# Shaping a helical minibinder against an N-acetyltransferase domain

The target is an N-acetyltransferase domain-containing protein from Rhodobacterales. Its site consists mostly of strands, bearing leucine, isoleucine and several polar side chains, along with neighbouring loops.

Target sequence: MTINNLESESKKLALIHSLCFEKHPPPYSENTIQGFLKDKNYHLVKEEEKGFALARVIENVSELITLAVVPEFRRSGIANKLLCELIEKIKILGANQFTLEVAENNTPAINLYRKFNFQSLHRRKNYFSNKQDCLDAIVFIKLL

Starting binder, a 72-residue minibinder that meets the site with two helices: MKKEELKKAKEAFEIVQQLLNEYYDKIKEIKKSEDANSEEGQKQLKKFQRIYYILMQLAVKYFKKIQKLKKQ

In silico complex, binder last:
């Protein structure tokens, strides 16, 4: 991927992410996404203009960094497709465990992860405790 | 015997989950503090992040053990 392609891709993914996230978590900047794409440990799957997912894989351990689907294309199976593709990719890379974090009130995401046989490993209390809200995060794990 | 092993594994798992919360809070406190950018603060942050990582691996170990014992 050339430098110009990397900058263009980072802008597109940052836009998608900003359409999906406001506070918990806040949207990733263009520069943050560019850093992920340069790093050999980060792996991208995408549906052009509709959504993407990123995982970090180091040896046998993997972590979902983000899964973002443009709101107008939600309920179209794109999140399922992205997650399925990402899981296959990280298994080929040697991952045997896959973790993620999700806000306790993100019921659609929690339902998705449970359908993919993620199970609760741990609860992070007051993960989103800035300002007025005290919101836990659930740490899920899937064994591969 | 397997019920006792499962009970002990669940108890150990709960202790690790409590420690994860304690060390996660320690990490949050350093990140909020004035020392977050200091050399001393960064050293302490790395120490707590390393402990948190070890605790996460231990949590996965007990999670696997519990899953195995439930299948028997």
């Amino acid at each position: 991927m050339t430098i110009n392609n990397l900058e263009s891709e980072s802008k597109k993914l940052a836009l998608i992410h900003s359409l999906c996230f406001e506070k918990h978590p806040p949207p990733y900047s263009e520069n943050t996404i560019q850093g992920f794409l340069k790093d050999k440990n980060y792996h991208l799957v995408k549906e052009e203009e509709k959504g993407f997912a990123l995982a970090r894989v180091i040896e046998n351990v993997s972590e979902l960094i983000t899964l973002a689907v443009v709101p107008e294309f939600r309920r179209s199976g794109i999140a399922n497709k992205l997650l399925c593709e990402l899981i296959e990719k990280i298994k080929i890379l040697g991952a045997n465990q896959f973790t993620l974090e999700v806000a306790e009130n993100n019921t659609p995401a929690i339902n998705l992860y449970r359908k993919f046989n993620f199970q609760s490993l741990h609860r992070r209390k007051n993960y989103f405790s800035n300002k007025q809200d005290c919101l836990d995060a659930i740490v899920f794990i899937k064994l591969l | 015997m397997k019920k006792e092993e499962l009970k002990k594994a669940k108890e150990a798992f709960e202790i690790v989950q409590q420690l994860l919360n304690e060390y996660y809070d320690k990490i949050k406190e350093i990140k909020k503090s004035e020392d977050a950018n200091s050399e001393e603060g960064q050293k302490q942050l790395k120490k707590f992040q390393r402990i948190y990582y070890i605790l996460m691996q231990l949590a996965v170990k007990y999670f696997k053990k519990i899953q195995k014992l439930k299948k028997q």

All structures here are predicted, and the binding outcomes are computed from them, not measured. Each round alters the template, the best design so far. Changes are always in the binder, while Val61 and residues numbered 96 or higher belong to the target.

## Round 1: p.Tyr24Phe

Tyr24, in helix 1, rests against the target's Arg124 and Tyr127. Does its hydroxyl matter?

Predicted binding is unchanged, and the template stays. Phenylalanine touches the same residues, so the hydroxyl appears dispensable.

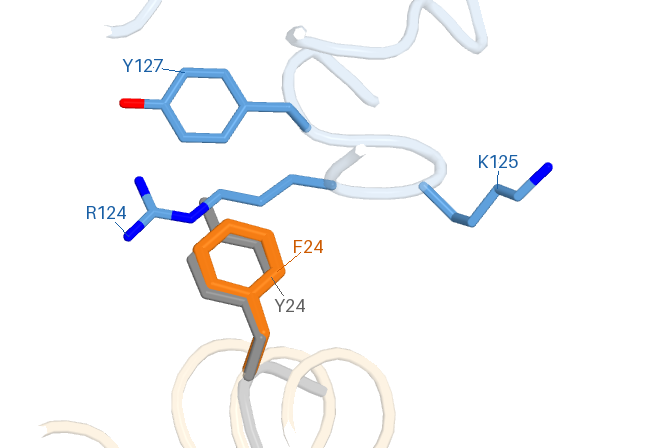
The p.Tyr24Phe change near Arg124 and Tyr127, with the old side chain gray, the new one orange and target residues blue. Here and below, any dashes link polar atoms that lie close in one sampled model; some don't hold up in repeat predictions, and the text doesn't count them.

## Round 2: p.Tyr24Thr

What happens when the same ring, lying against Arg124 and Tyr127, gives way to a small polar side chain?

The change is predicted to be advantageous and enters the template. Thr24 keeps those contacts and hydrogen-bonds to Arg124, while the binder's Met56 reaches Leu121. A hydroxyl near the helix backbone probably suits this arginine better than a ring does.

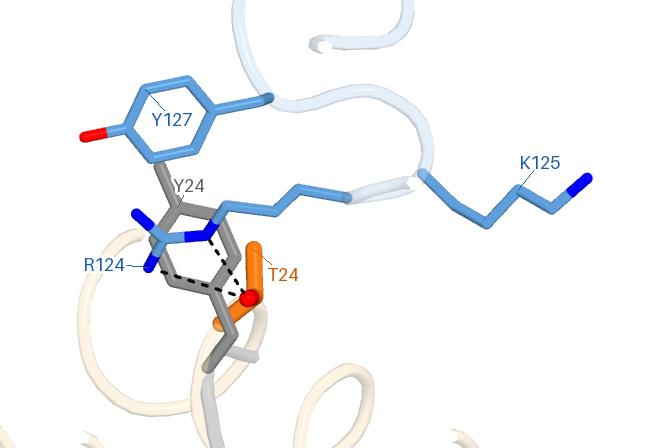
The p.Tyr24Thr change beside target Arg124 and Tyr127.

## Round 3: p.Ala59Ile

Ala59, in helix 2, only grazes the target's Leu121. How does a larger hydrophobic residue fare?

It is predicted to be severely damaging and is dropped. Ile59 presses on Leu121, but Met56 loses that contact, and hydrogen bonds from Asn21 to the Lys125 backbone and from Gln57 to Gln97 disappear. The bulk may prop the binder off the surface.

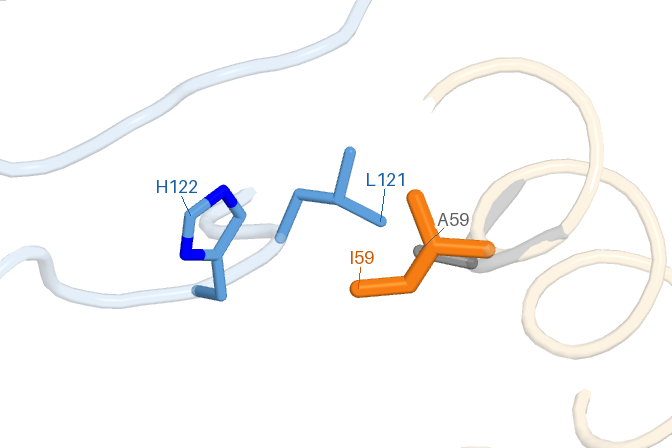
The p.Ala59Ile change near target Leu121 and His122.

## Round 4: p.Lys3Glu, p.Lys28Asn and p.Phe63Tyr

Lys3 has no stable target contact, Lys28 hydrogen-bonds to Ser129 and the Asn126 backbone, and Phe63 lies across Gln119, Leu121, Ile141 and Leu143. What does replacing all three do?

The set is predicted to be harmless, without displacing the template. Glu3 stays free, Asn28 keeps only the backbone bond, and Tyr63 retains all but Gln119. Val60 leaves Gln97, yet the main interactions survive, which may explain the tolerance.

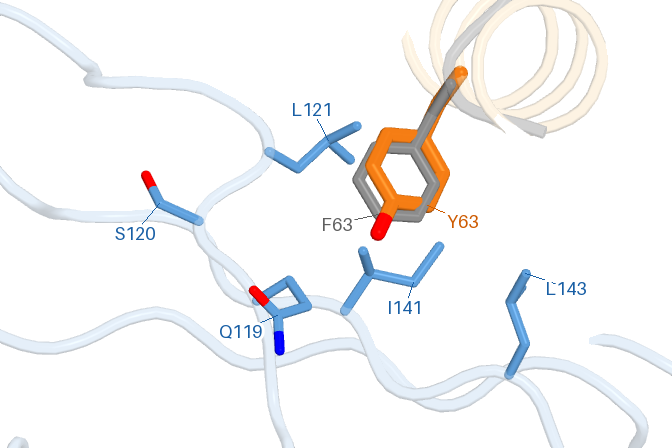
The p.Phe63Tyr change among target Gln119, Leu121, Ile141 and Leu143.

## Round 5: p.Asn21Asp

Asn21 touches the target's Lys125 and hydrogen-bonds to its backbone. How is a negative charge received here?

The change is predicted to be tolerated, with no gain, so the template stands. Asp21 bonds to His122 instead, Gln17 also meets His122, and Val60 leaves Gln97. These exchanges seem to balance.

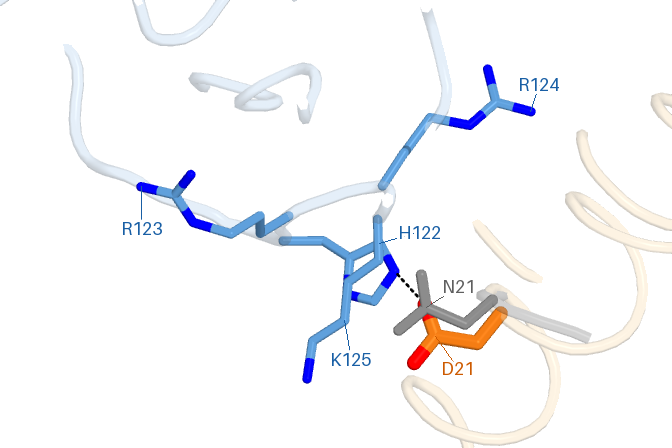
The p.Asn21Asp change near target His122 and Lys125.

## Round 6: p.Lys28Asp and p.Val60Trp

Lys28 engages Asn126 and Ser129, while Val60 sits against Gln97 and Ile141. What follows from a charge reversal and a big ring together?

Predicted binding is drastically reduced, and both are discarded. The model finds no reliable placement for the binder, leaving no contacts to interpret. Tryptophan may be too large, but the aspartate could also contribute.

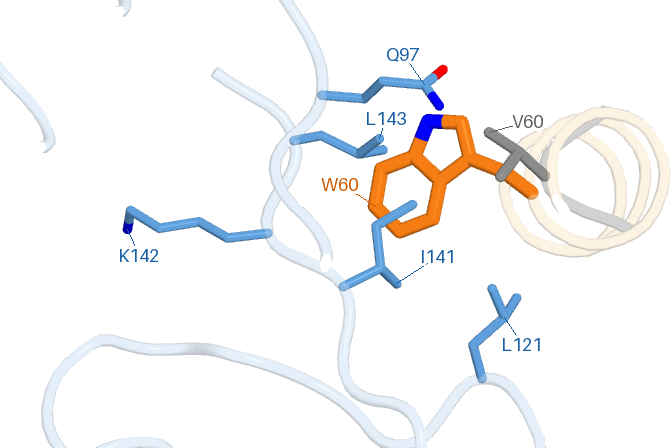
The p.Val60Trp change, laid onto the earlier design's pose, near target Gln97 and Ile141.

## Round 7: p.Lys28Asn and p.Lys64Arg

Lys28 still reaches Asn126 and Ser129, and Lys64, in helix 2, leans on Leu143. How do an amide and an arginine compare?

The pair is expected to help and joins the template. Asn28 bonds to the backbone of Lys125 and Asn126, and Tyr52 picks up His122. Arg64 keeps Leu143 and hydrogen-bonds to Asn96 through both side chain and backbone. Arginine's branched tip plausibly suits that loop, though neither change is tested alone.

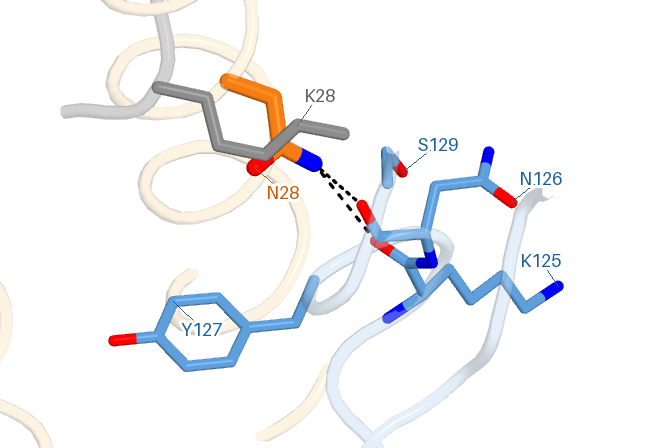
The p.Lys28Asn change beside target Lys125, Asn126 and Ser129.

## Round 8: p.Phe13Val, p.Ile27Leu and p.Val60Ile

Phe13 covers Leu121, Ile27 brushes Arg124, and Val60 meets Gln97 and Ile141. Does reshuffling these hydrophobic residues matter?

The combination is predicted to be harmful and is set aside. Val13 loses the target, Leu27 remains marginal, and Ile60 adds Leu121. Hydrogen bonds from Thr24 to Arg124, Asn28 to Asn126 and Arg64 to the Asn96 side chain vanish, suggesting that the altered packing shifts the binder.

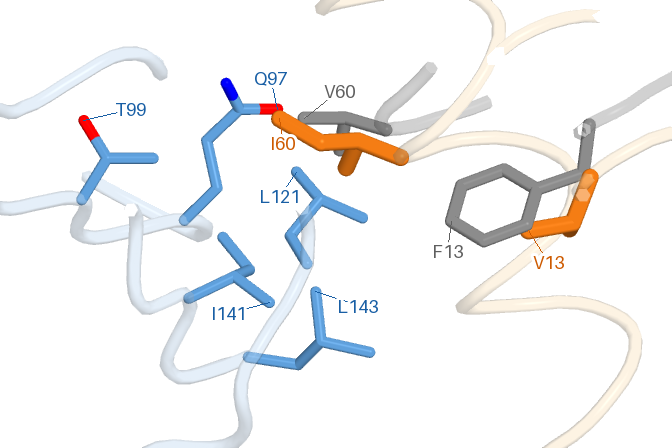
The p.Val60Ile and p.Phe13Val changes near target Gln97, Leu121 and Ile141.

## Round 9: p.Asn21His and p.Asn28Lys

Asn21 now only skims the stretch from His122 to Lys125, while Asn28 bonds to the backbone of Lys125 and Asn126. What do larger side chains bring?

Predicted binding is reduced, so both asparagines stay. His21 touches Lys125, Lys28 keeps the backbone bonds and rests on Asn126, and Ala59 meets Leu121. These contacts do not explain the decline.

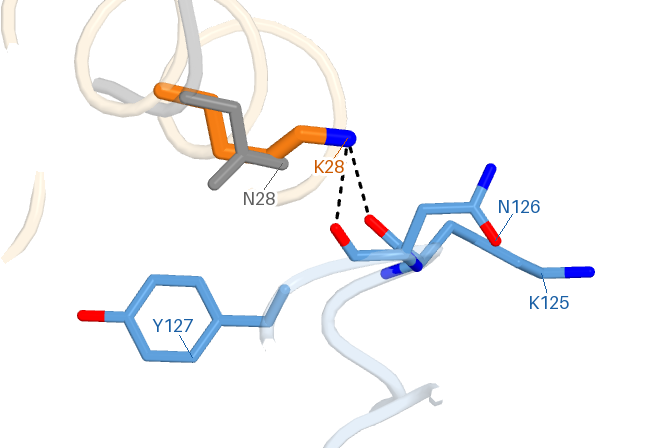
The p.Asn28Lys change beside target Lys125 and Asn126.

## Round 10: p.Phe13Gln, p.Tyr53Phe and p.Phe63Asp

Phe13 and Phe63 share Leu121, with Phe63 also covering Gln119, Ile141 and Leu143. Tyr53 hardly reaches the target's Val61. What if both phenylalanines turn polar and the tyrosine loses its hydroxyl?

The trio is expected to hurt badly and is rejected. None of the new residues holds a steady contact, and Thr24, Asn28 and Tyr52 lose hydrogen bonds. Uncovering the target's hydrophobic patch is the likely cost, although the changes cannot be separated.

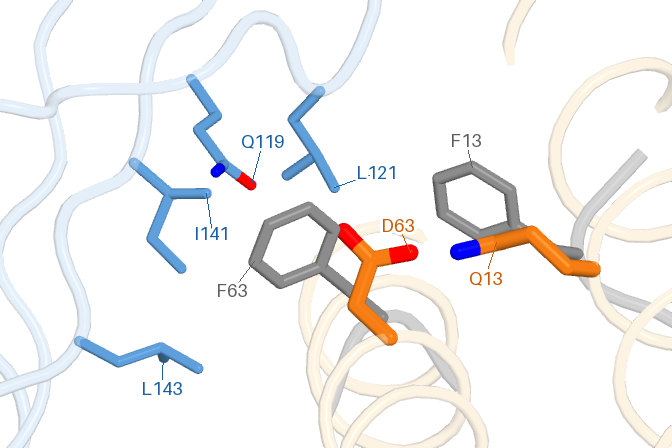
The p.Phe63Asp and p.Phe13Gln changes near target Leu121, Ile141 and Leu143.

## Round 11: p.Met1Ser, p.Lys31Arg and p.Lys32Ala

Met1 has no lasting target contact. In helix 1, Lys31 and Lys32 just graze Tyr127 and Ser129, respectively. Do such peripheral positions count?

Predicted binding is improved, and the template takes all three changes. Arg31 hydrogen-bonds to the Tyr127 backbone, while Ser1 and Ala32 make no steady contact. The new bond may contribute, but its share is unknown.

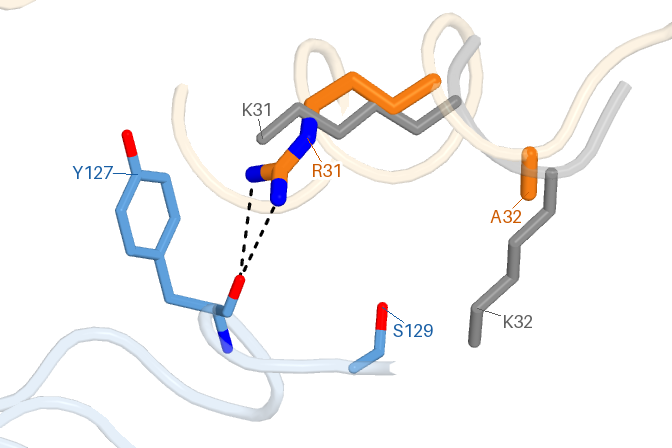
The p.Lys31Arg and p.Lys32Ala changes near target Tyr127 and Ser129.

## Round 12: p.Asn28Lys and p.Val60Leu

Asn28 holds the backbone of Lys125 and Asn126, and Val60 nestles against Gln97 and Ile141. What comes of lengthening both?

The pair is predicted to be highly damaging and is not kept. No dependable binding arrangement emerges. Earlier designs dock with Lys28, so suspicion falls on Leu60, whose longer shape may not fit.

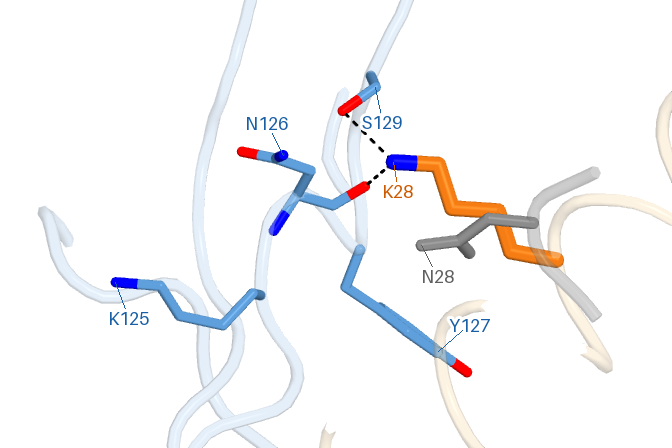
The p.Asn28Lys change near target Lys125, Asn126 and Tyr127.

## Round 13: p.Arg31Leu and p.Arg64Thr

Arg31 bonds to the Tyr127 backbone, while Arg64 bonds to Asn96 and touches Leu143. How do shorter, uncharged residues perform?

Predicted binding falls sharply, and the arginines remain. Leu31 loses the target, Thr64 keeps only Leu143, and Asn28 releases Lys125. New contacts from Gln17 to His122 and Ala59 to Leu121 apparently cannot offset the missing hydrogen bonds.

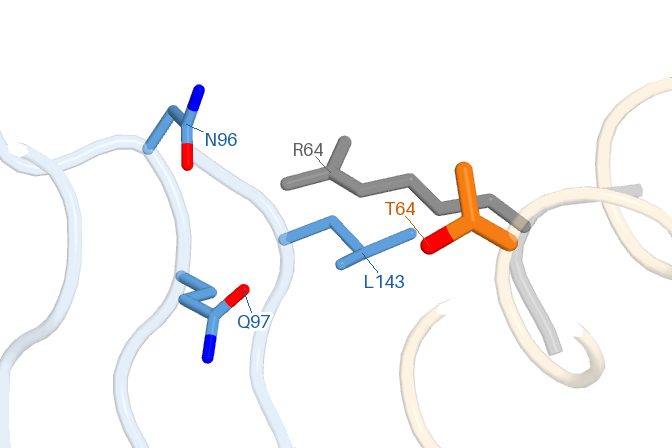
The p.Arg64Thr change near target Asn96 and Leu143.

## Round 14: p.Ala59Leu

Ala59 still makes only glancing contact with Leu121. What does leucine, which branches farther from the backbone than isoleucine, do here?

It is predicted to be very harmful, so alanine stays. Leu59 meets Leu121 and His122 with no contacts lost elsewhere, leaving the cause unclear. Crowding would fit the results for both larger residues.

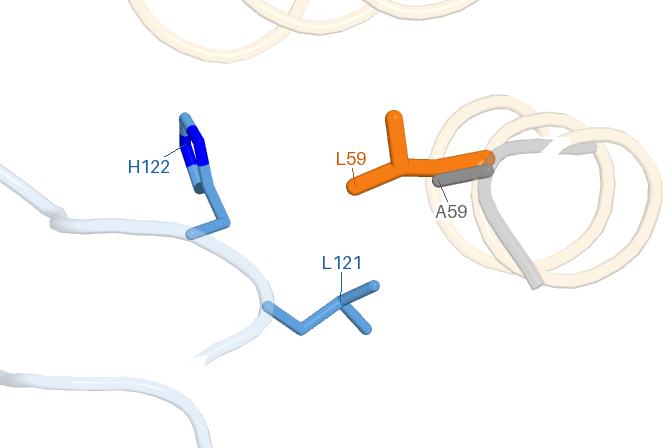
The p.Ala59Leu change beside target Leu121 and His122.

## Round 15: p.Phe13Trp and p.Ala59Leu

Phe13 rests on Leu121, which Ala59 skims. What happens when both grow?

This pair is expected to hurt greatly and is abandoned. Trp13 scarcely touches Leu121, and Leu59 again meets Leu121 and His122. Gln17 and Met56 gain interactions with His122, while Val60 leaves Gln97. Leu59 alone could account for the decline, so tryptophan's effect is uncertain.

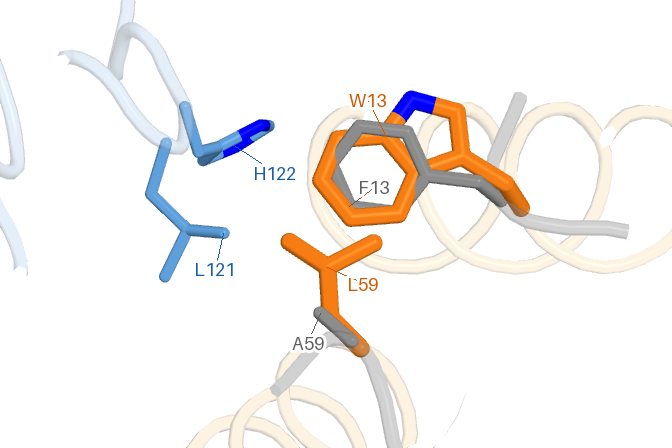
The p.Ala59Leu and p.Phe13Trp changes near target Leu121 and His122.

## Round 16: p.Arg31Phe and p.Arg64Tyr

Arg31 bonds to the Tyr127 backbone, and Arg64 spans Asn96 and Leu143. How do aromatic rings compare?

The swap is predicted to be damaging, and the template holds. Phe31 has no steady partner, while Tyr64 lies on Ile141 and Leu143 but gives up Asn96. Among other shifts, Asn21 replaces Asn28 at the Lys125 backbone. Added packing seems a poor substitute for the arginines' hydrogen bonds.

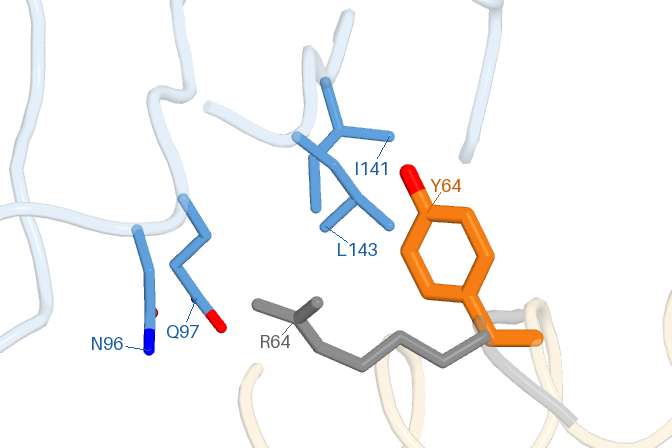
The p.Arg64Tyr change near target Asn96, Ile141 and Leu143.

## Round 17: p.Tyr52Asp

Tyr52, in helix 2, lies against the target's Arg124 and hydrogen-bonds to it. What does a short acidic residue do instead?

The change is predicted to be helpful and is carried forward. Asp52 forms a salt bridge with Arg124, and Gln17 meets His122. Asn21 takes over the Lys125 backbone from Asn28, Thr24 stops packing against Arg124, and Arg31 loses its Tyr127 bond. Pairing opposite charges probably outweighs those losses.

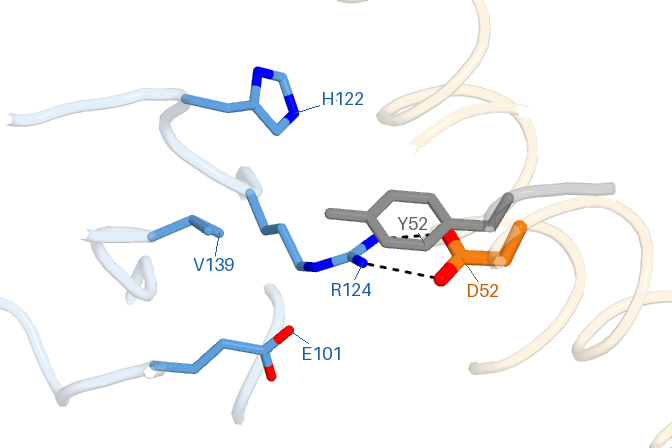
The p.Tyr52Asp change near target His122 and Arg124.

## Round 18: p.Phe13Tyr, p.Gln17Leu and p.Leu20Gly

Along helix 1, Phe13 touches Leu121, Gln17 bonds to its backbone, and both Gln17 and Leu20 lie against His122. What does reworking this face achieve?

Predicted binding is greatly reduced, and the changes are dropped. Tyr13 keeps Leu121 and bonds to its backbone, while Leu17 retains only His122. Gly20 leaves His122, and Asn21 loses Lys125. Glycine may open a gap and loosen the helix, but no change is isolated.

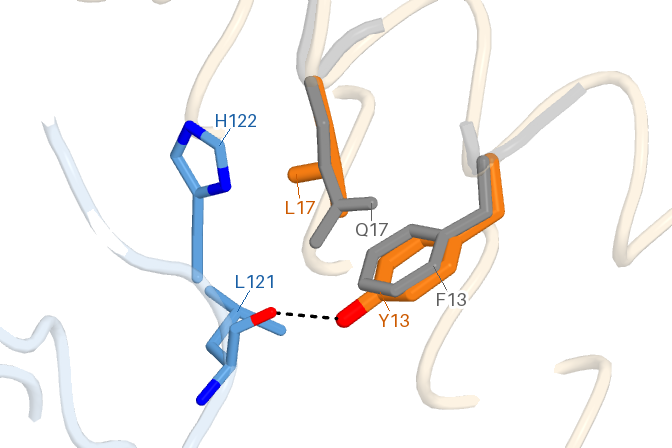
The p.Gln17Leu and p.Phe13Tyr changes beside target Leu121 and His122.

## The resulting design

The best design comes from round 17 and carries p.Met1Ser, p.Tyr24Thr, p.Lys28Asn, p.Lys31Arg, p.Lys32Ala, p.Tyr52Asp and p.Lys64Arg. Its interface is modelled with confidence, and predicted binding is far better than at the start.

Final binder: SKKEELKKAKEAFEIVQQLLNEYTDKINEIRASEDANSEEGQKQLKKFQRIDYILMQLAVKYFRKIQKLKKQ

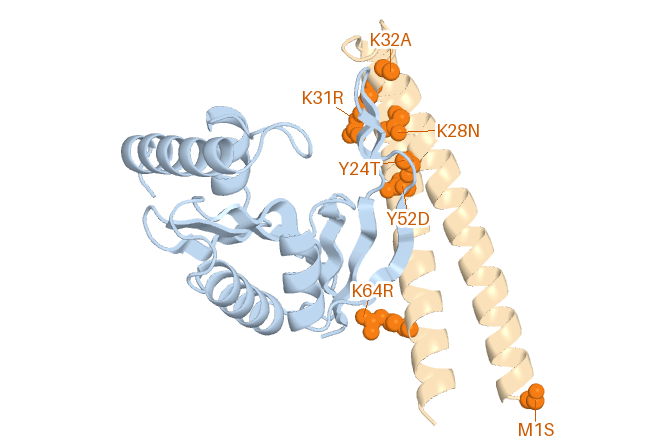
The whole final complex, with the target pale blue, the binder pale orange and side chains that differ from the start as orange spheres.

## What this target wants

The predictions favor a snug hydrophobic core over the target's Leu121, Ile141 and Leu143, supplied by Phe13, Val60 and Phe63, with Leu20 against His122. Tyrosine appears acceptable at position 63.

Around that core, they favor well-placed polar groups. The clearest gains come from Thr24 and Asp52, which offer the target's Arg124 a hydroxyl and a negative charge. Gln17, Asn21 and Asn28 bond to exposed target backbone, and Arg64 reaches Asn96. Arg31's role is less certain, since its bond is absent from the final model.

The predictions argue most directly against bulk at position 59. Evidence from combined changes also discourages enlarging Val60, making both phenylalanines polar, putting glycine at position 20 or replacing both arginines. On this surface, extra contact alone does not mean better predicted binding.